Substitutions in a minibinder against the toxin RelE

The starting design is a 73-residue minibinder that lays its third helix against the addiction module toxin RelE from Eggerthellaceae. The structures and binding effects described here may be plausible, but all are computed rather than measured.

Starting design: MEEFVAEFKRIFIYYASQPGISFGQAFDRAMKVFLRNYEASLGREMTDDEYDEAEDRAWEVNDAVVDAHYDSQ

Target: MSAGNQRFKVRFFNAAAARDYQSLDGSMKKLVDVGLAKLRVRADEIGKPLGGSLASCKELKYRNAGIRVVFRIVDDVVEILEVVEIVAIGRRDKGEVFSKAERRLERGED

Structure prediction before any mutation:
Amino acid sequence: MSAGNQRFKVRFFNAAAARDYQSLDGSMKKLVDVGLAKLRVRADEIGKPLGGSLASCKELKYRNAGIRVVFRIVDDVVEILEVVEIVAIGRRDKGEVFSKAERRLERGED
Amino acid sequence: MEEFVAEFKRIFIYYASQPGISFGQAFDRAMKVFLRNYEASLGREMTDDEYDEAEDRAWEVNDAVVDAHYDSQ
């Protein structure tokens, strides 16, 4: 992983987002770590734009690993709003992921 | 959908390799072809779920290709 062309600082939006990350098992944390390193370099060129109440946000989605990272860019800072393990059973990932990100944006950084 | 995703990737890479074309511009061009051809193959309009899946697949390709670009630097 190269650090030579970092253009963004990456931080968790709040403690709840950081807890999402900390609750992942080691292999999922490693995958997210790789994702965060990519965001430090190229957050403006990767990630699917989201809509609706999350129109200011994008997501990195690792379909095979079942991981979704919701983030936004404010100036040169990438804020990680939510990290979730996407469960293959049911539709839990849609509702759960966006609900947490929405609440965190509404409550702010506290 | 797989054959159309493979076509999207080929077109995206082609445009992204052209001088003066950004990844965003390449994406827009390749996505237009992807959506048109996929919808034609269905013989009907895409549903919202099908459109969302096509977008998911296109962004997965974008991220992988952009990653490969930076890894080759």

Along that helix, binder D56, E60 and D67 form salt bridges with the target's lysines and arginines. Binder W59 lies on the target loop from G47 to P49, while binder N62 and D63 hydrogen-bond to the target's backbone. Farther along, binder V66 rests on target I46, and binder Y70 meets target V41, R42 and E45. Each design below is made from, and compared with, the working design, meaning the best one so far.

In your view, is D71Q a gain or a loss for predicted binding?

Result: Seemingly a loss. Binder D71 only grazes target R42, and glutamine makes no lasting contact. Removing a negative charge near that arginine may weaken a longer-range attraction.

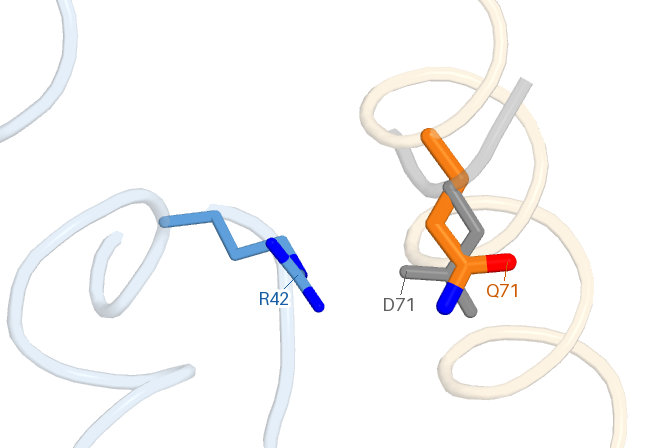
D71Q beside target R42, with the old side chain gray, the new one orange and target residues blue. Only one of the repeated predictions is pictured each time, with dashes for its possible hydrogen bonds; the discussion ignores those that don't recur across predictions.

Would the binder be predicted to bind better or worse after D52N+Y70A?

Result: Much worse, apparently. Binder position 52 skims target K48 either way. Binder Y70 lies against target V41, R42 and E45 and hydrogen-bonds to E45, whereas alanine reaches only R42. The missing ring is the likelier cause, although neither substitution is tested alone.

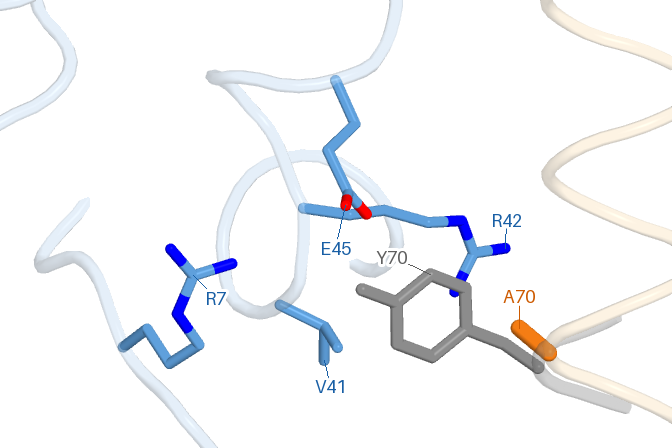
Y70A with target R7, V41, R42 and E45.

Relative to the working design, would W59Q+E60Y be expected to raise or lower binding?

Result: Lower it sharply, most likely. The binder gives up the tryptophan covering target G47, K48 and P49, along with the acid paired with target R63. The variant cannot be placed reliably on the target, so its new contacts are unknown, and either loss could matter.

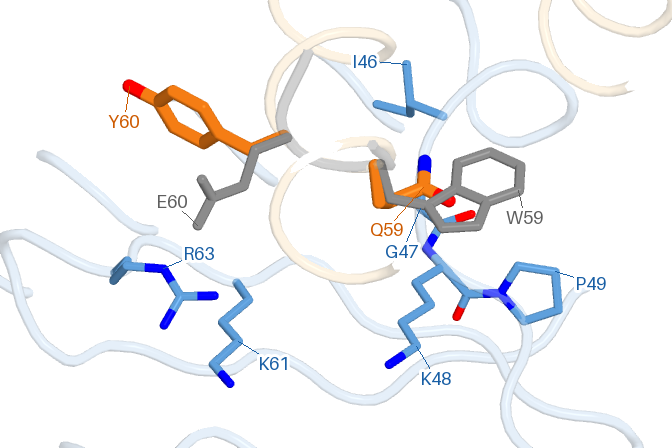
W59Q+E60Y laid onto the earlier design's pose, with target I46, G47, K48, P49, K61 and R63.

Would you call W59D+N62H a gain or a loss for modelled binding?

Result: Seemingly a large loss. A small acid replaces the broad ring on the target loop, and histidine replaces the asparagine bonded to the backbone of target E45. No trustworthy arrangement of the complex emerges, and the two effects cannot be separated here.

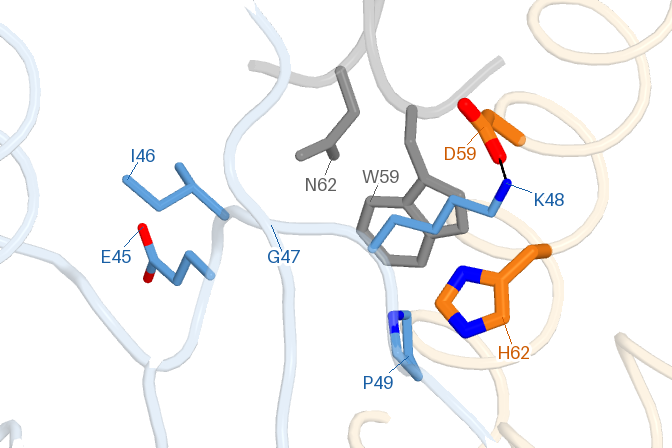
W59D+N62H with target E45, I46, G47, K48 and P49.

After D63Y, is the binder expected to bind better or worse?

Result: Far worse, apparently. Binder D63 nestles against target I46 and hydrogen-bonds to the backbone of G47. With tyrosine, the binder's placement becomes uncertain. A bulky ring probably cannot fit where a short carboxylate approaches the backbone so closely.

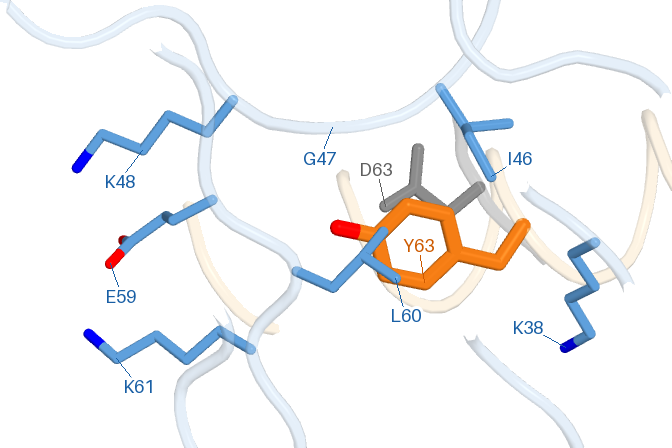
D63Y with target K38, I46, G47, K48, E59, L60 and K61.

Would D63E+D71E be expected to raise or lower binding?

Result: Neither; it would likely leave binding about the same. Binder E63 still touches target I46 but trades the G47 backbone bond for a salt bridge to target K38, perhaps an even exchange. Binder position 71 loses its faint contact with target R42, while binder D56 settles against target K61. Neither substitution is kept.

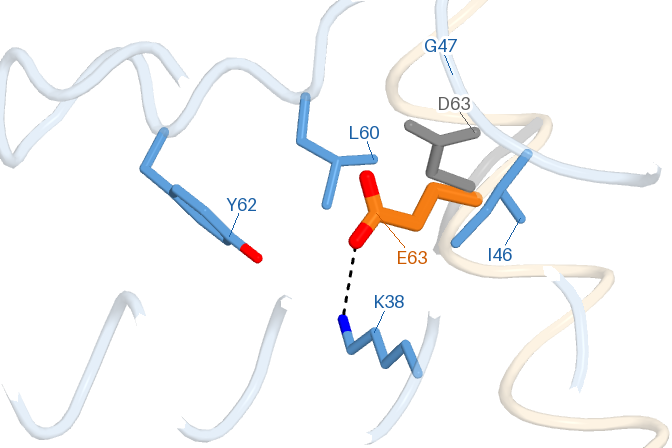
D63E with target K38, I46, G47, L60 and Y62.

Is W59Y, in your judgment, a gain or a loss for predicted binding?

Result: Seemingly neither; a wash. Tyrosine loses tryptophan's contact with target G47 but still covers K48 and P49, suggesting that a smaller aromatic ring can do the same job. The starting design remains the working design.

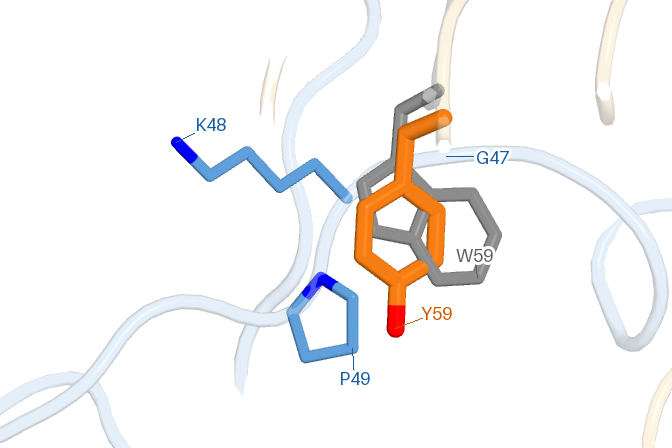
W59Y with target G47, K48 and P49.

Would computed binding be better or worse after F23D+D67L?

Result: Much worse, it appears. Binder F23, on the second helix, leans on target E45, and binder D67 pairs with target K38 and R42. The variant has no dependable bound position. Aspartate may repel E45, and leucine cannot form salt bridges, but their shares of the damage are unknown.

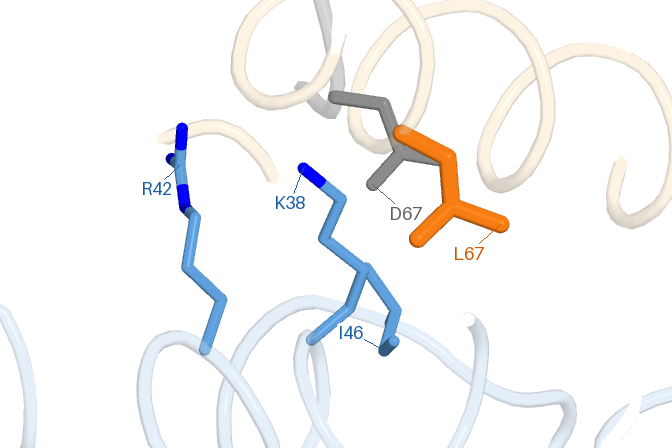
D67L with target K38, R42 and I46.

Compared with the working design, should E39R+E60D raise or lower predicted binding?

Result: Raise it, most likely. Binder E60 pairs only with target R63, whereas D60 bridges both K61 and R63. The shorter acid may hold its charge better between the two. Position 39, on the binder's second helix, has no stable target contact before or after, though a contribution cannot be excluded. Both substitutions enter the working design.

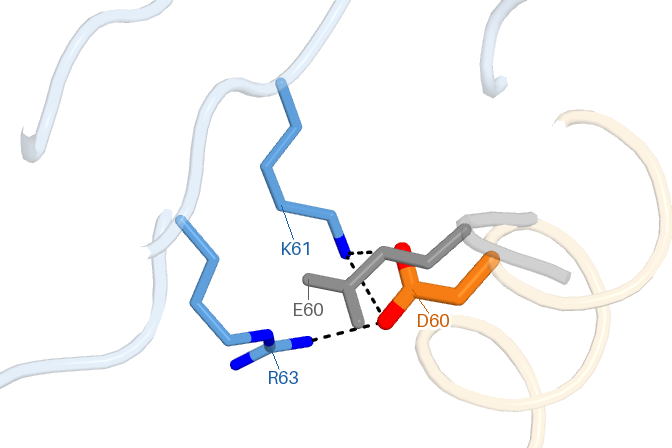
E60D with target K61 and R63.

Do you expect D49Y+D60W to be a gain or a loss for binding?

Result: Seemingly a loss, as modelled. Tryptophan forfeits the bridges from binder D60 to target K61 and R63 and finds no lasting contact, while binder position 49 only brushes target R91 either way. Binder D52 and E55 gain bridges to target K48, which apparently do not compensate.

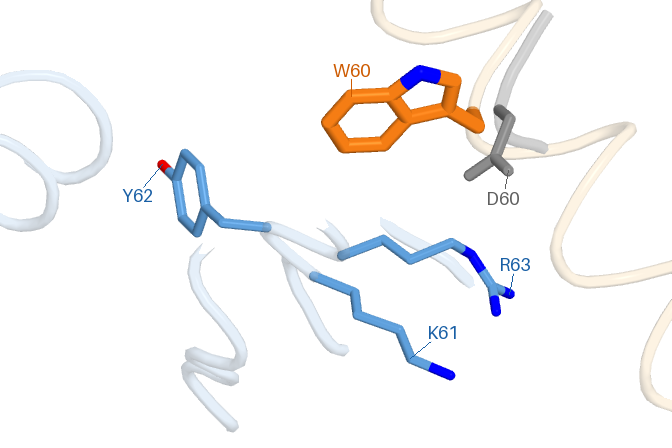
D60W with target K61, Y62 and R63.

Is the binder predicted to bind better or worse with A6R?

Result: Neither, it should be similar. Position 6 lies on the binder's first helix, where neither alanine nor arginine engages the target steadily. The substitution is not carried forward.

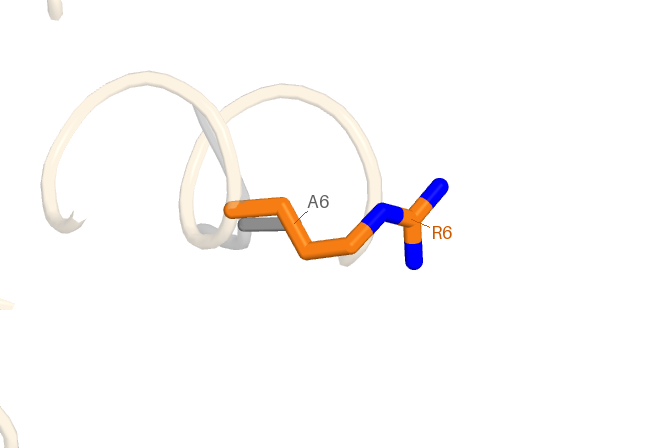
A6R, with no target residue close enough to be drawn.

Would E55Y+W59E raise or lower modelled binding to the target?

Result: Lower it greatly, most likely. Binder E55 and W59 both lie against target K48, with W59 also covering G47 and P49. The variant's placement is too uncertain to assign contacts. An acid probably cannot replace the ring even beside a lysine, though E55Y may add to the loss.

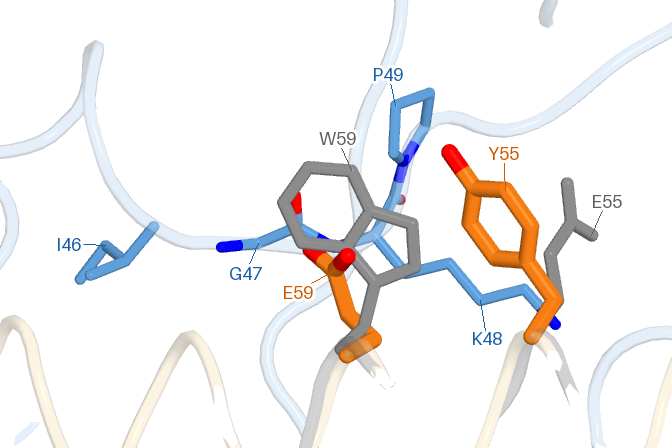
E55Y+W59E laid onto the earlier design's pose, with target I46, G47, K48 and P49.

In your view, does E53Q+D71H bring a gain or a loss in computed binding?

Result: Seemingly a loss. Binder position 53 has no steady target contact in either form, and histidine loses only a glancing contact between binder D71 and target M1. The contacts explain little, although removing two acids may reduce attraction to this basic surface.

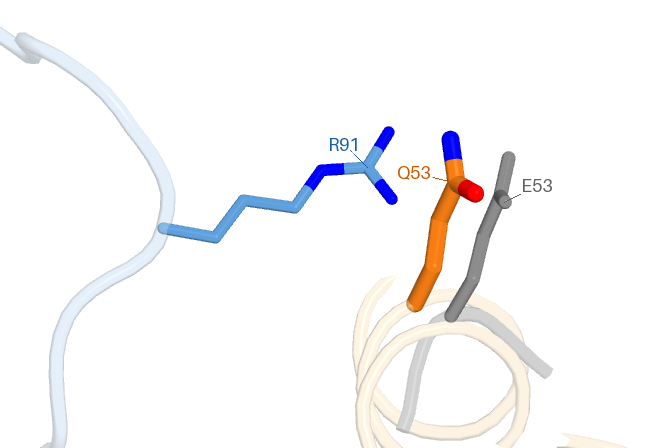
E53Q with target R91.

Would you predict better or worse binding after E55Y+Y70D?

Result: Far worse, apparently. Binder position 55 loses its hold on target K48. Binder D70 touches target R42 and, like binder D71, gains a salt bridge to it, but the tyrosine's contacts with target V41 and E45 disappear. Charge pairing seems a poor replacement for the lost packing and hydrogen bond, though neither substitution is isolated.

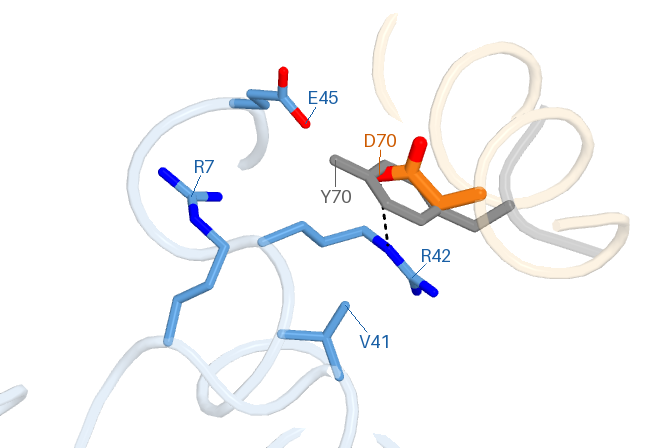
Y70D with target R7, V41, R42 and E45.

Relative to the working design, is E53D expected to raise or lower binding?

Result: Neither; binding would likely change little. Neither acid contacts the target consistently. Binder D52 gains a salt bridge to target K48 and binder D56 rests against that lysine, without evident benefit. The working design keeps E53.

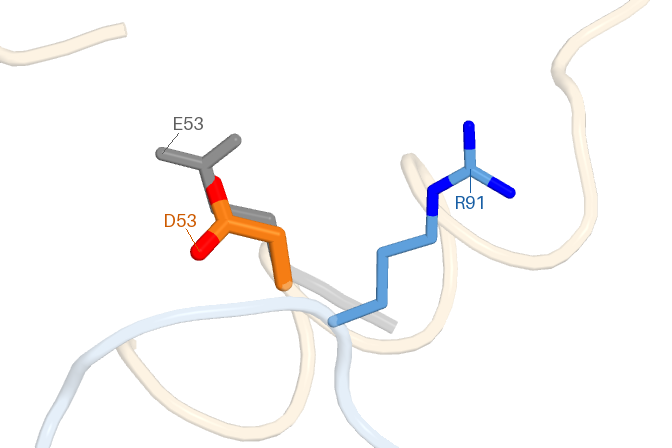
E53D with target R91.

Would you judge N62H alone a gain or a loss for predicted binding?

Result: Seemingly a loss. Binder N62 hydrogen-bonds to the backbone of target E45, whereas histidine hardly meets that residue, presumably because its ring cannot reproduce the amide's geometry. The steeper fall with W59D+N62H, in the earlier background, suggests that W59D does harm of its own.

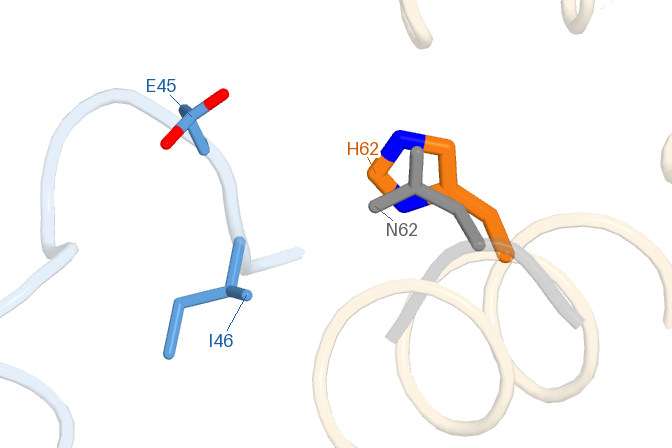
N62H with target E45 and I46.

Would the modelled binder bind better or worse after W59I+Y70W?

Result: Worse, apparently. Binder I59 touches target G47 and K48 but misses P49. Binder W70 keeps target V41, R42 and the hydrogen bond to E45, trading its packing against E45 for R7. Elsewhere, binder V66 gains contact with target R42 and E45, and binder D71 bridges to R42, but binder D60 loses its bridge to target K61. The lost contacts may outweigh the new ones, and either substitution could be responsible.

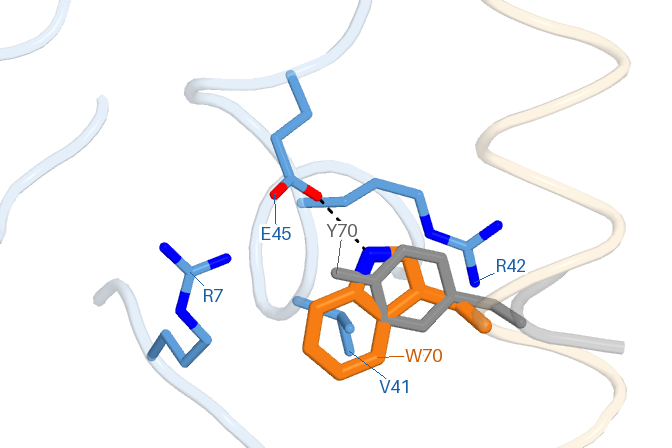
Y70W with target R7, V41, R42 and E45.

Would A54F be expected to raise or lower binding to the target?

Result: Raise it, most likely. Neither residue at this third-helix position holds a contact with the target. Binder D56 gains a backbone hydrogen bond with target K61, while binder W59 loses target G47 and binder R57 comes near the like-charged target R63. These mixed changes do not clearly explain the gain; phenylalanine may alter how the helix sits within the binder. A54F is kept.

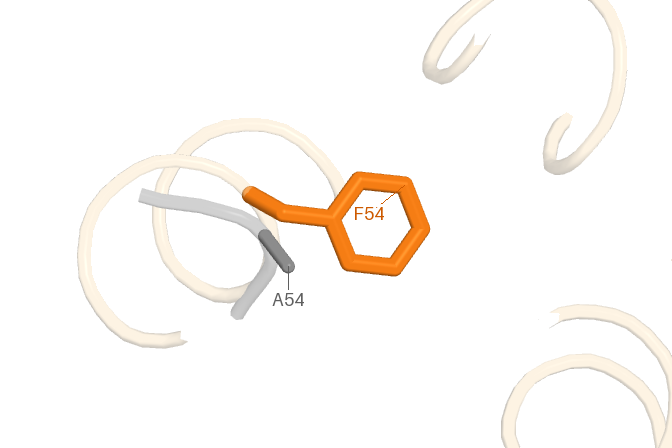
A54F, with no target residue near enough to be drawn.

The best design overall carries E39R+A54F+E60D. It is predicted to bind far better than the starting design, with a confidently modelled interface.

Final design: MEEFVAEFKRIFIYYASQPGISFGQAFDRAMKVFLRNYRASLGREMTDDEYDEFEDRAWDVNDAVVDAHYDSQ

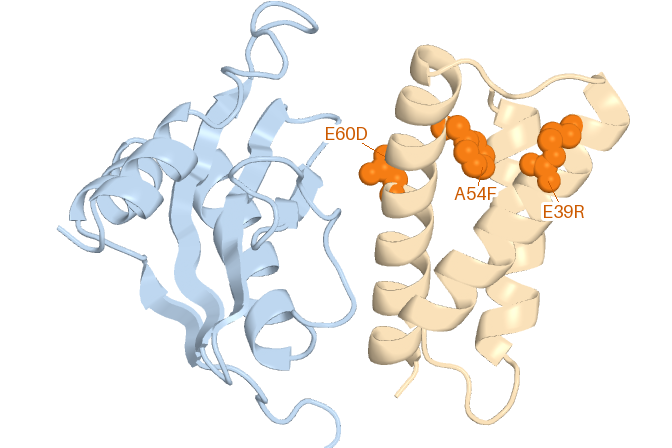
The whole final complex, with the target pale blue, the binder pale orange and the side chains of E39R+A54F+E60D as orange spheres.

Against this target, the predictions favor an acidic helix with two aromatic anchors. Binder D56 pairs with target K48, K61 and R63, binder D60 with K61 and R63, and binder D67 with K38 and R42. Tryptophan or tyrosine at binder position 59 covers target K48 and P49, while tyrosine at position 70 suits target V41, R42 and E45. Between the anchors, binder V66 supplies a small hydrophobic contact with target I46, and binder N62 and D63 supply compact polar groups for backbone hydrogen bonds. Glutamate at position 63 is tolerated, at least alongside D71E. Outside the contact surface, the predictions favor binder F54, while R39 is tested only together with D60.

The predictions disfavor designs that replace either anchor with a nonaromatic residue, put rings at binder positions 60, 62 or 63, or strip acids from the face toward the target, even the peripheral binder D71. Much of this evidence comes from paired substitutions, so the overall pattern is firmer than the share assigned to any one residue.